Q: The target is the cyanobacterial heterocyst frequency control protein PatD: MTFTATVDALHAYTQQLAQFQGDLGQADILQQAKELQRFFNQTLWPNINQLELSQNQPQWRSAITEMHRHMRLLAVEVNFIQSARQSRTYQQRLGQISHRLEQLQGFTQVLITLCAQ

The starting design is a 65-residue minibinder: SVIELFESAIEYAMSDDARDLRHGILQLLIKTSEDIIEDDEEDEKEEIKEFKKLIRRAKRLIKNN

Predicted starting complex, target first:
């Protein structure tokens, strides 16, 4: 895994997160989450988990650990969307998912910033 | 079904892969189940009884783990 491949994967993931968040409530949330999970597991994680930085490696390790944690939480939250019986509850679940995506975007930006150093 | 999805979430929460998320997943399951019960006006419904059982199970798992 190369440094350039990692940076490209981070930017692609950033765009996927933004698209997922922008399409919340309009698209098949289960399918969107499945596609995001596939990219994370097959492309992003192998790159970010193997990369060794000369500086800020603890910050890097902390951020990728949180990203992995948040992705597992996202999967659970998306599966629970099926439980909403009323519009109010459905909107609350979308809000939870939107917040999770914002957290993931934040950690992704930390990684991009560390790569620029 | 939703009940089967929640039972699978408990199984995941108790797996080694989810050790660091265990309490968070179980607490989310409890809150979600409580929301379903609150949104339904019929307390004696079989499905509502199942969600109440899931809540008790999740609370016990949190206490014991």
């Amino acid at each position: 895994m190369t440094f350039t491949a990692t940076v490209d994967a981070l930017h692609a993931y950033t765009q996927q997160l933004a698209q997922f968040q922008g399409d919340l409530g309009q698209a098949d949330i289960l399918q969107q989450a499945k596609e995001l999970q596939r990219f994370f597991n097959q492309t992003l994680w192998p790159n970010i988990n193997q990369l060794e930085l000369s500086q800020n490696q603890p910050q890097w390790r902390s951020a990728i650990t949180e990203m992995h944690r948040h992705m597992r939480l996202l999967a659970v939250e998306v599966n629970f969307i099926q439980s909403a019986r009323q519009s109010r509850t459905y909107q609350q679940r979308l809000g939870q998912i939107s917040h999770r995506l914002e957290q993931l975007q934040g950690f992704t930006q930390v990684l991009i910033t560390l790569c620029a150093q | 079904s939703v009940i089967e999805l929640f039972e699978s979430a408990i199984e995941y929460a108790m797996s080694d892969d989810a050790r660091d998320l265990r309490h968070g997943i179980l607490q989310l399951l409890i809150k979600t189940s409580e929301d379903i019960i609150e949104d339904d006006e019929e307390d004696e419904k079989e499905e509502i009884k199942e969600f109440k059982k899931l809540i008790r199970r999740a609370k016990r798992l949190i206490k014991n783990n």

Where do they meet?

A: Along a largely helical, arginine-rich surface of PatD. Residues numbered 69 and above here are the target's, and lower numbers are the binder's. Binder F6 and A9 in helix 1 and L28, L29 and T32 in helix 2 surround the target's F80, while I25 rests on V76. Around them, binder D20, D35, D39 and E47 form salt bridges with R72, R93, R88 and R85, respectively. All structures and effects on binding described here are computed predictions, not laboratory measurements.

Q: Call the best design at each point the parent sequence. Tell me if V2Q, D20Y, T32L and D39R together compromise its binding.

A: Yes, predicted binding is compromised, and the mutant has no reliable pose. In the parent sequence, V2 touches the target's S83, T32 lies against F80 and R93, and D20 and D39 pair with arginines. Removing those acids and putting a positive charge near R88 could be costly, but no single replacement can be blamed.

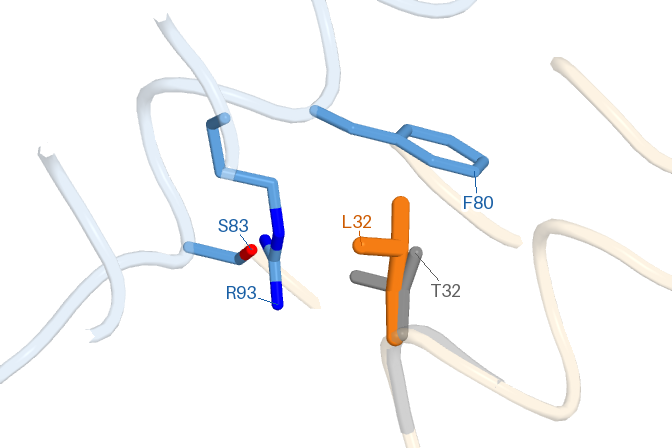
T32L overlaid on the parent sequence's pose near target F80, S83 and R93, with the old side chain gray, the new one orange and target residues blue. The close-ups each come from a single predicted structure, whose polar contacts are dashed; some don't hold up in repeat predictions, and the text doesn't count them.

Q: Does Y12W give better affinity than the parent sequence has?

A: No, poorer predicted affinity. Y12, in helix 1, only grazes the target's R72, and with tryptophan the binder cannot be placed confidently. The larger ring may be hard to accommodate, though so slight a contact explains little.

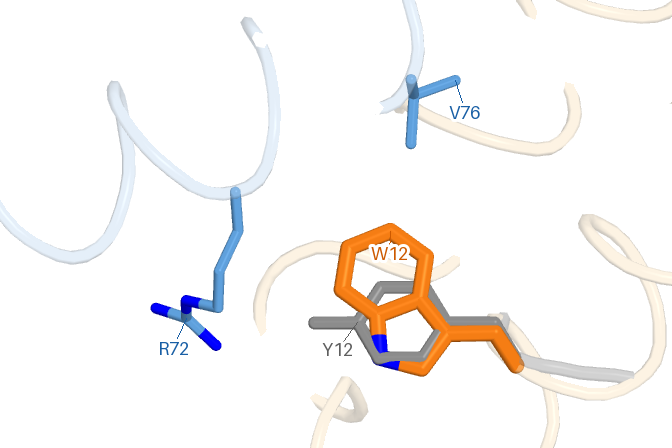
Y12W overlaid on the parent sequence's pose, with target R72 and V76.

Q: Were the binder to carry F6Y, Y12T, L28W and T32E, how would it fare?

A: Likely worse, with no dependable docking. Besides changing Y12, this mutant alters F6, L28 and T32, which all touch the target's F80. Adding a hydroxyl, bulk and a charge around a nonpolar ring may spoil the fit, but their effects cannot be separated.

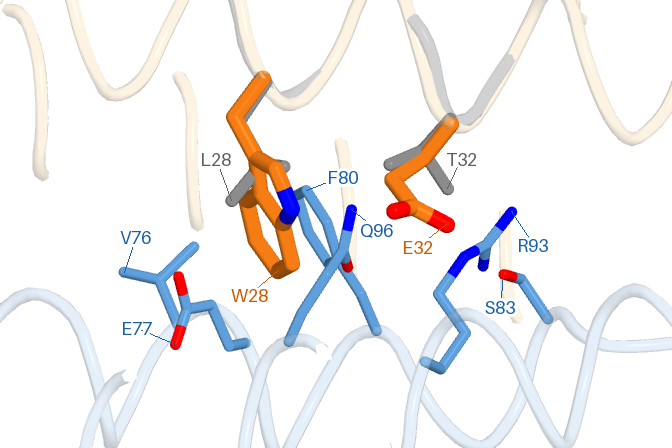
L28W and T32E overlaid on the parent sequence's pose, with target V76, E77, F80 and R93.

Q: In your view, do V2E, F6V, Y12Q and T32R push affinity up or down?

A: Down, in the prediction, and the new contacts are uncertain. Valine would offer the target's F80 and S83 less surface than F6 does, and an arginine at 32 could repel R93. Either is plausible, but the other replacements may contribute too.

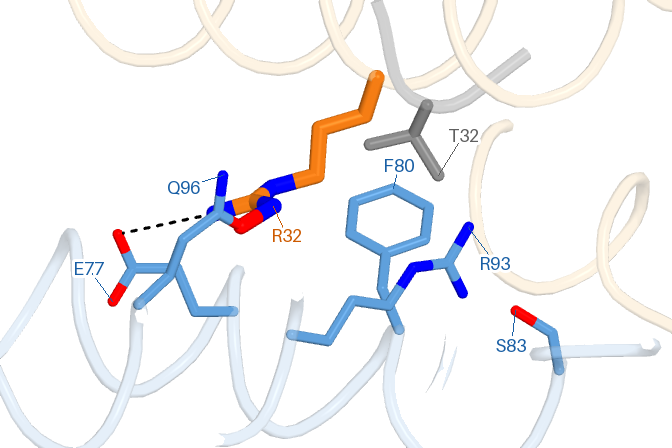
T32R with target E77, F80, S83, R93 and Q96.

Q: Suppose D20E were present. Would this become a poorer binder?

A: Yes, it is predicted to be poorer. D20, in helix 2, pairs with the target's R72, whereas the glutamate mutant finds no convincing pose. The charge is unchanged, so the extra length and flexibility may be what suits this spot badly.

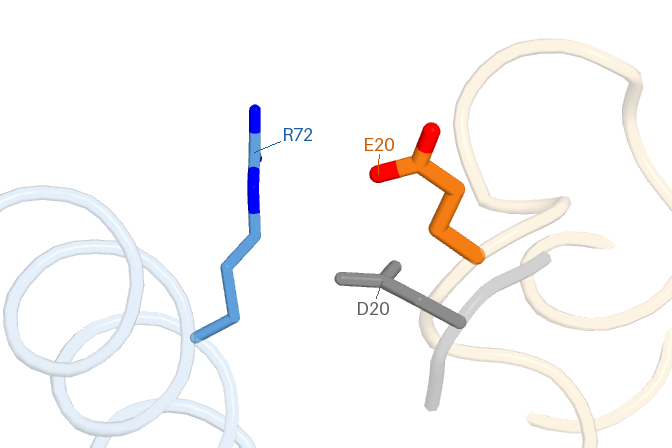
D20E with target R72.

Q: Tell me if V2E, I25L, D35N and E47A compromise binding.

A: Yes, modelled binding suffers, and the placement is unreliable. The mutant removes the charges that pair with the target's R93 and R85, reshapes the side chain on V76 and puts an acid by S83. Which matters most is unresolved.

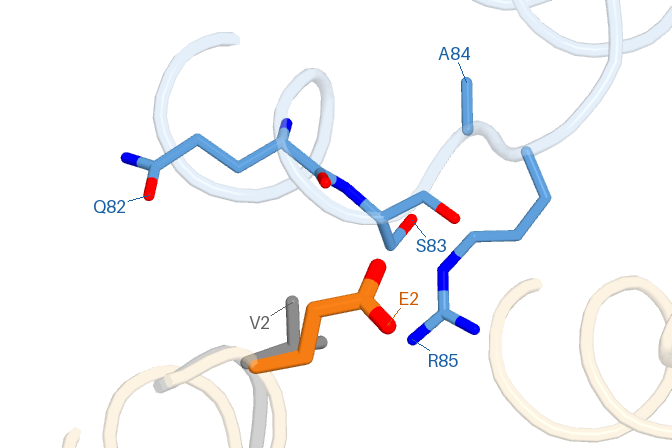
V2E overlaid on the parent sequence's pose, with target Q82, S83, A84 and R85.

Q: Does D39I improve on the affinity of the parent sequence?

A: No, computed affinity is poorer, with no trustworthy pose. D39, in helix 2, forms a salt bridge with the target's R88, a hydrogen bond with T89 and a backbone hydrogen bond with Q86. Isoleucine's side chain can neither pair charges nor hydrogen bond, so it probably suits this polar patch poorly.

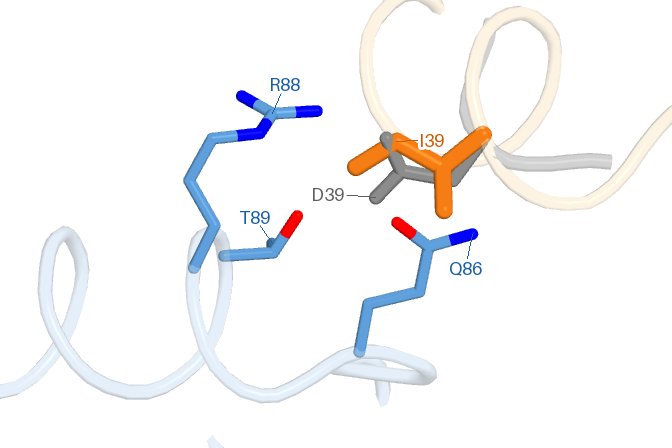
D39I overlaid on the parent sequence's pose, with target Q86, R88 and T89.

Q: How would a mutant carrying L5T and D39Q fare?

A: Likely on par, so the starting design remains the parent sequence. In helix 1, T5 touches the target's N79 where L5 touched Q82. Q39 gives up the R88 salt bridge and the backbone hydrogen bond, but still lies against Q86 and hydrogen bonds to T89. Set beside D39I, this suggests polarity matters more than charge at 39, although L5T could mask a cost.

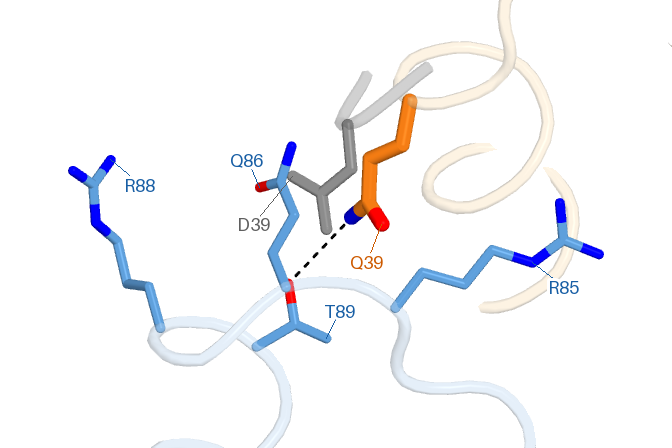
D39Q with target R85, Q86, R88 and T89.

Q: Which way do L29V and I36V move affinity?

A: Up, by a large predicted margin, and this mutant becomes the parent sequence. Both replacements shorten nonpolar side chains in helix 2. V29 only brushes the target's F80, where L29 packed against it, and V36 keeps the contact with S83. Elsewhere, binder D20 gains a salt bridge with R69. Less bulk may let the helix settle better, but the contacts hardly explain so large a gain, and neither replacement can take sole credit.

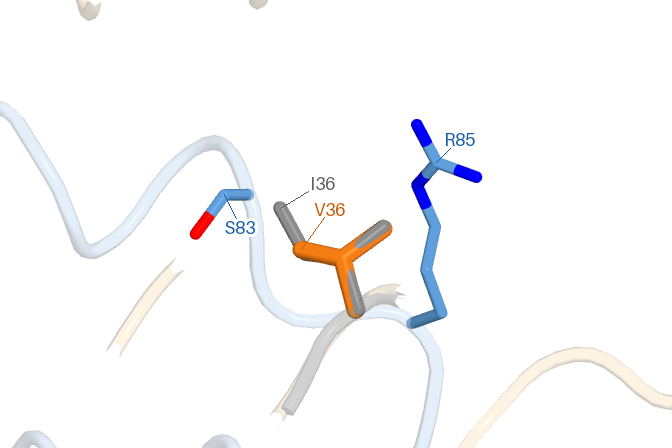
I36V with target S83 and R85.

Q: Suppose A9T were added. Would binding be poorer?

A: No, it is expected to be better, and T9 is carried forward. Alanine at this helix 1 position touches the target's F80, while threonine reaches V76 as well. Its small branched side chain probably fills spare room between them.

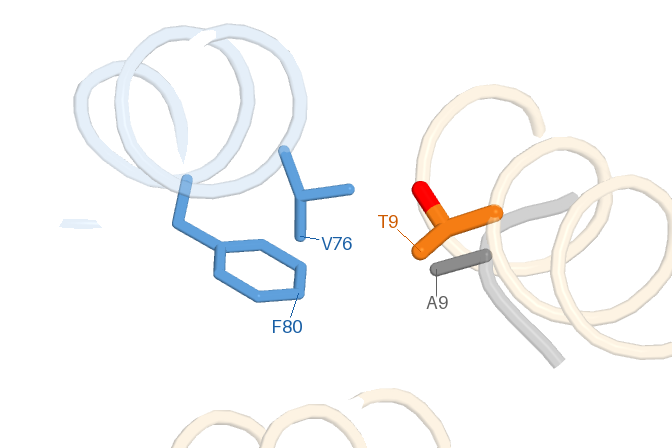
A9T with target V76 and F80.

Q: Tell me if T32A compromises binding.

A: It doesn't; it strengthens predicted binding and joins the parent sequence. Alanine keeps threonine's contact with the target's F80. Binder L5 and V29 now pack against that ring as L28 leaves it, and D35 comes against T89. A smaller residue at 32 seems to let its neighbours close around F80 differently.

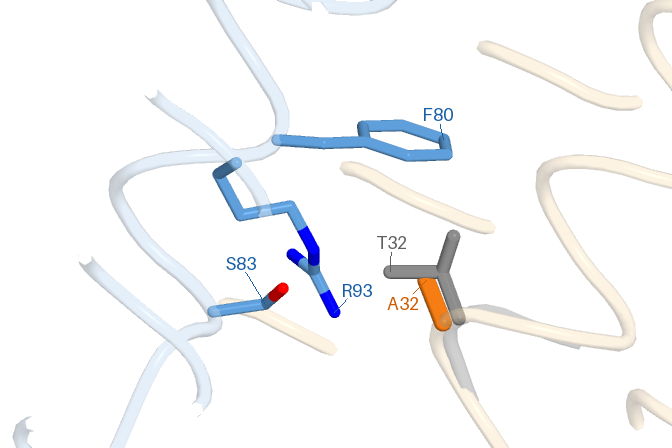
T32A with target F80, S83 and R93.

Q: Do D16I, L21T, V36Q and D40A give better affinity than the parent sequence has?

A: Yes, better computed affinity, and all four are kept. In the loop after helix 1, D16 had no stable contact, whereas I16 lies against the target's R72, perhaps using the nonpolar stretch of the arginine. T21 keeps R69 and R72 but releases L73, which binder L28 picks up. Q36 rests on R85 as V36 does in the parent sequence, and loop residue 40 loses its salt bridge to R85.

Elsewhere, binder T9 and Y12 settle against V76, F6 leaves S83, and R72 loses its backbone hydrogen bond with D17 and its salt bridge with D20. The added packing may outweigh the lost polar contacts, but the gain belongs to the set.

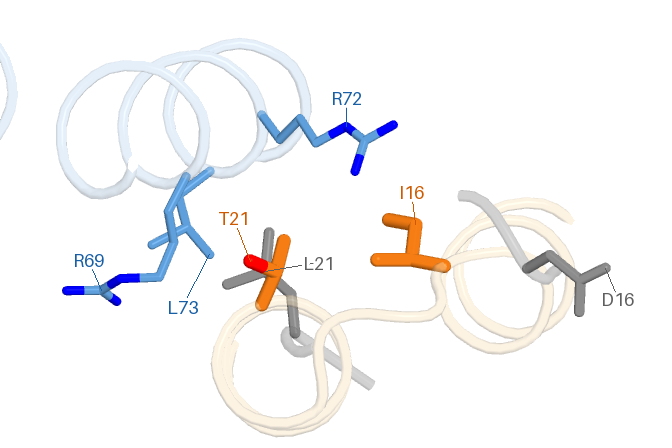
L21T and D16I with target R69, R72 and L73.

Q: Were the binder to carry E38K, how would it fare?

A: Likely on par with the parent sequence, which keeps E38. This helix 2 glutamate scarcely reaches the target's R88. Lysine puts a like charge near that arginine without an evident penalty, perhaps because a flexible side chain at the rim can stay solvated.

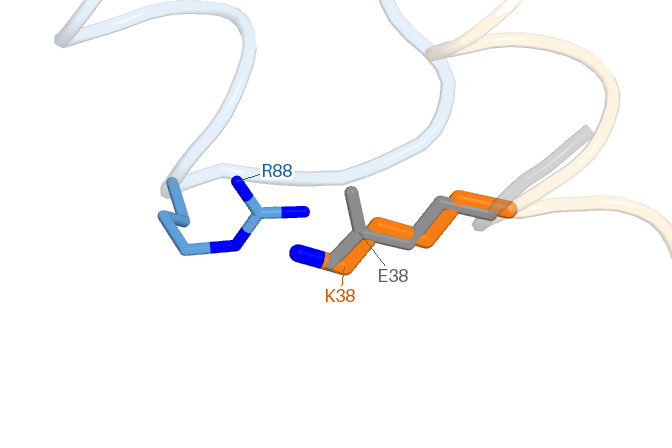
E38K with target R88.

Q: Would you say A32S pushes affinity up or down?

A: Neither direction, according to the prediction, so A32 stays. Serine touches the target's F80 just as alanine does, though binder L28 loses L73. Since alanine outperforms threonine and serine matches alanine, small size appears to matter more here than the absence of a hydroxyl.

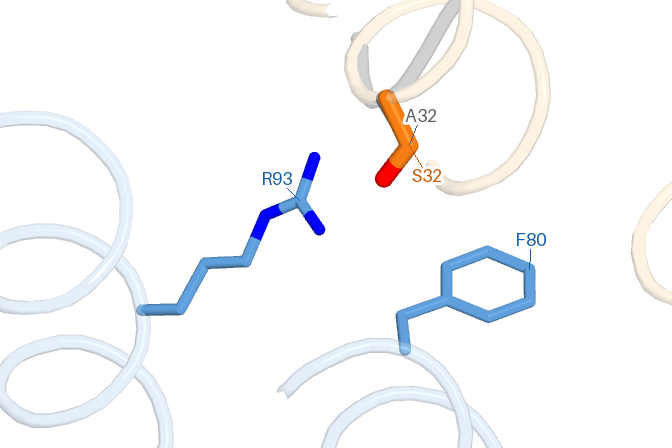
A32S with target F80 and R93.

Q: Suppose Y12A were present. Would that make a poorer binder?

A: No, it is modelled as about as good, and the parent sequence is unchanged. Alanine loses tyrosine's contact with the target's V76, and binder L5 leaves N79. The ring therefore looks dispensable. That fits a problem of excess bulk for Y12W, although that mutant has a different background.

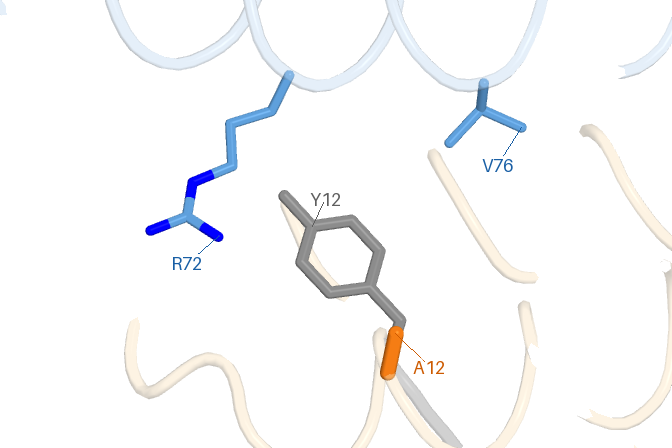
Y12A with target R72 and V76.

Q: Tell me if F6W and I16M compromise binding.

A: Yes, predicted binding is weaker, and neither is kept. W6 still meets the target's F80, and M16 still meets R72. Binder E47 gains a salt bridge with R85, but V29 loses F80 and L5 loses N79. The larger ring may displace its neighbours, though methionine could share the blame.

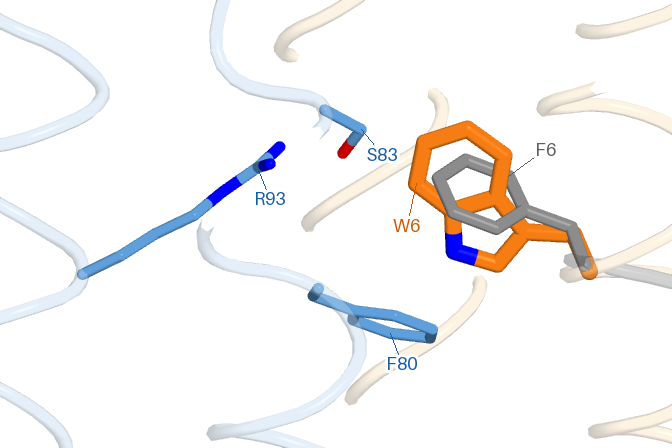
F6W with target F80, S83 and R93.

Q: Which design comes out best overall?

A: The one carrying A9T, D16I, L21T, L29V, T32A, I36Q and D40A relative to the start. It is predicted to bind far better than the starting design, with a confidently modelled interface.

Its sequence is: SVIELFESTIEYAMSIDARDTRHGILQLVIKASEDQIEDAEEDEKEEIKEFKKLIRRAKRLIKNN

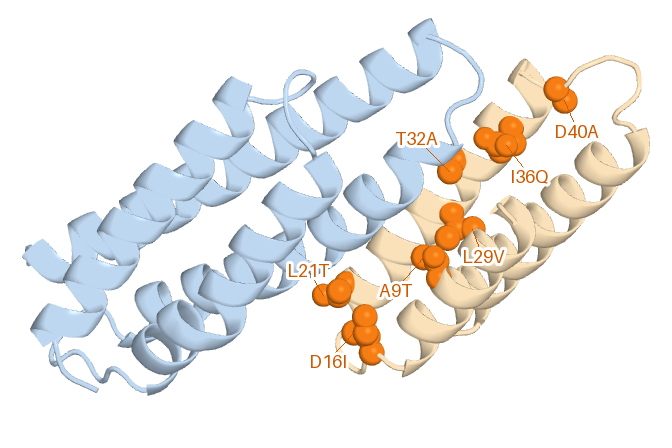
The whole final complex, with the target pale blue, the binder pale orange and side chains that differ from the start as orange spheres.

Q: What does this target want from a binder?

A: The predictions favor a close, uncrowded fit around the target's F80 and V76. Binder L5, F6, T9, V29 and A32 enclose F80, while T9, I25 and L28 cover V76. Position 9 does better with threonine than alanine, and position 32 with something as small as alanine or serine. Valine at 29, isoleucine at 16 and threonine at 21 by R72, and glutamine at 36 by R85 are favored only as parts of combined replacements.

At the polar edge, the favored design pairs binder D35 with R93, D39 with R88 and T89, and E44 with R85. Position 39 appears to need a hydrogen-bonding side chain, but not every salt bridge is essential, and 38 tolerates a charge reversal.

The predictions argue against isoleucine at 39, tryptophan at 12 and glutamate at 20, at least in the starting design. Less directly, since the evidence comes from combined replacements, they also disfavor larger rings at 6 and 28 and bulky or charged residues at 32.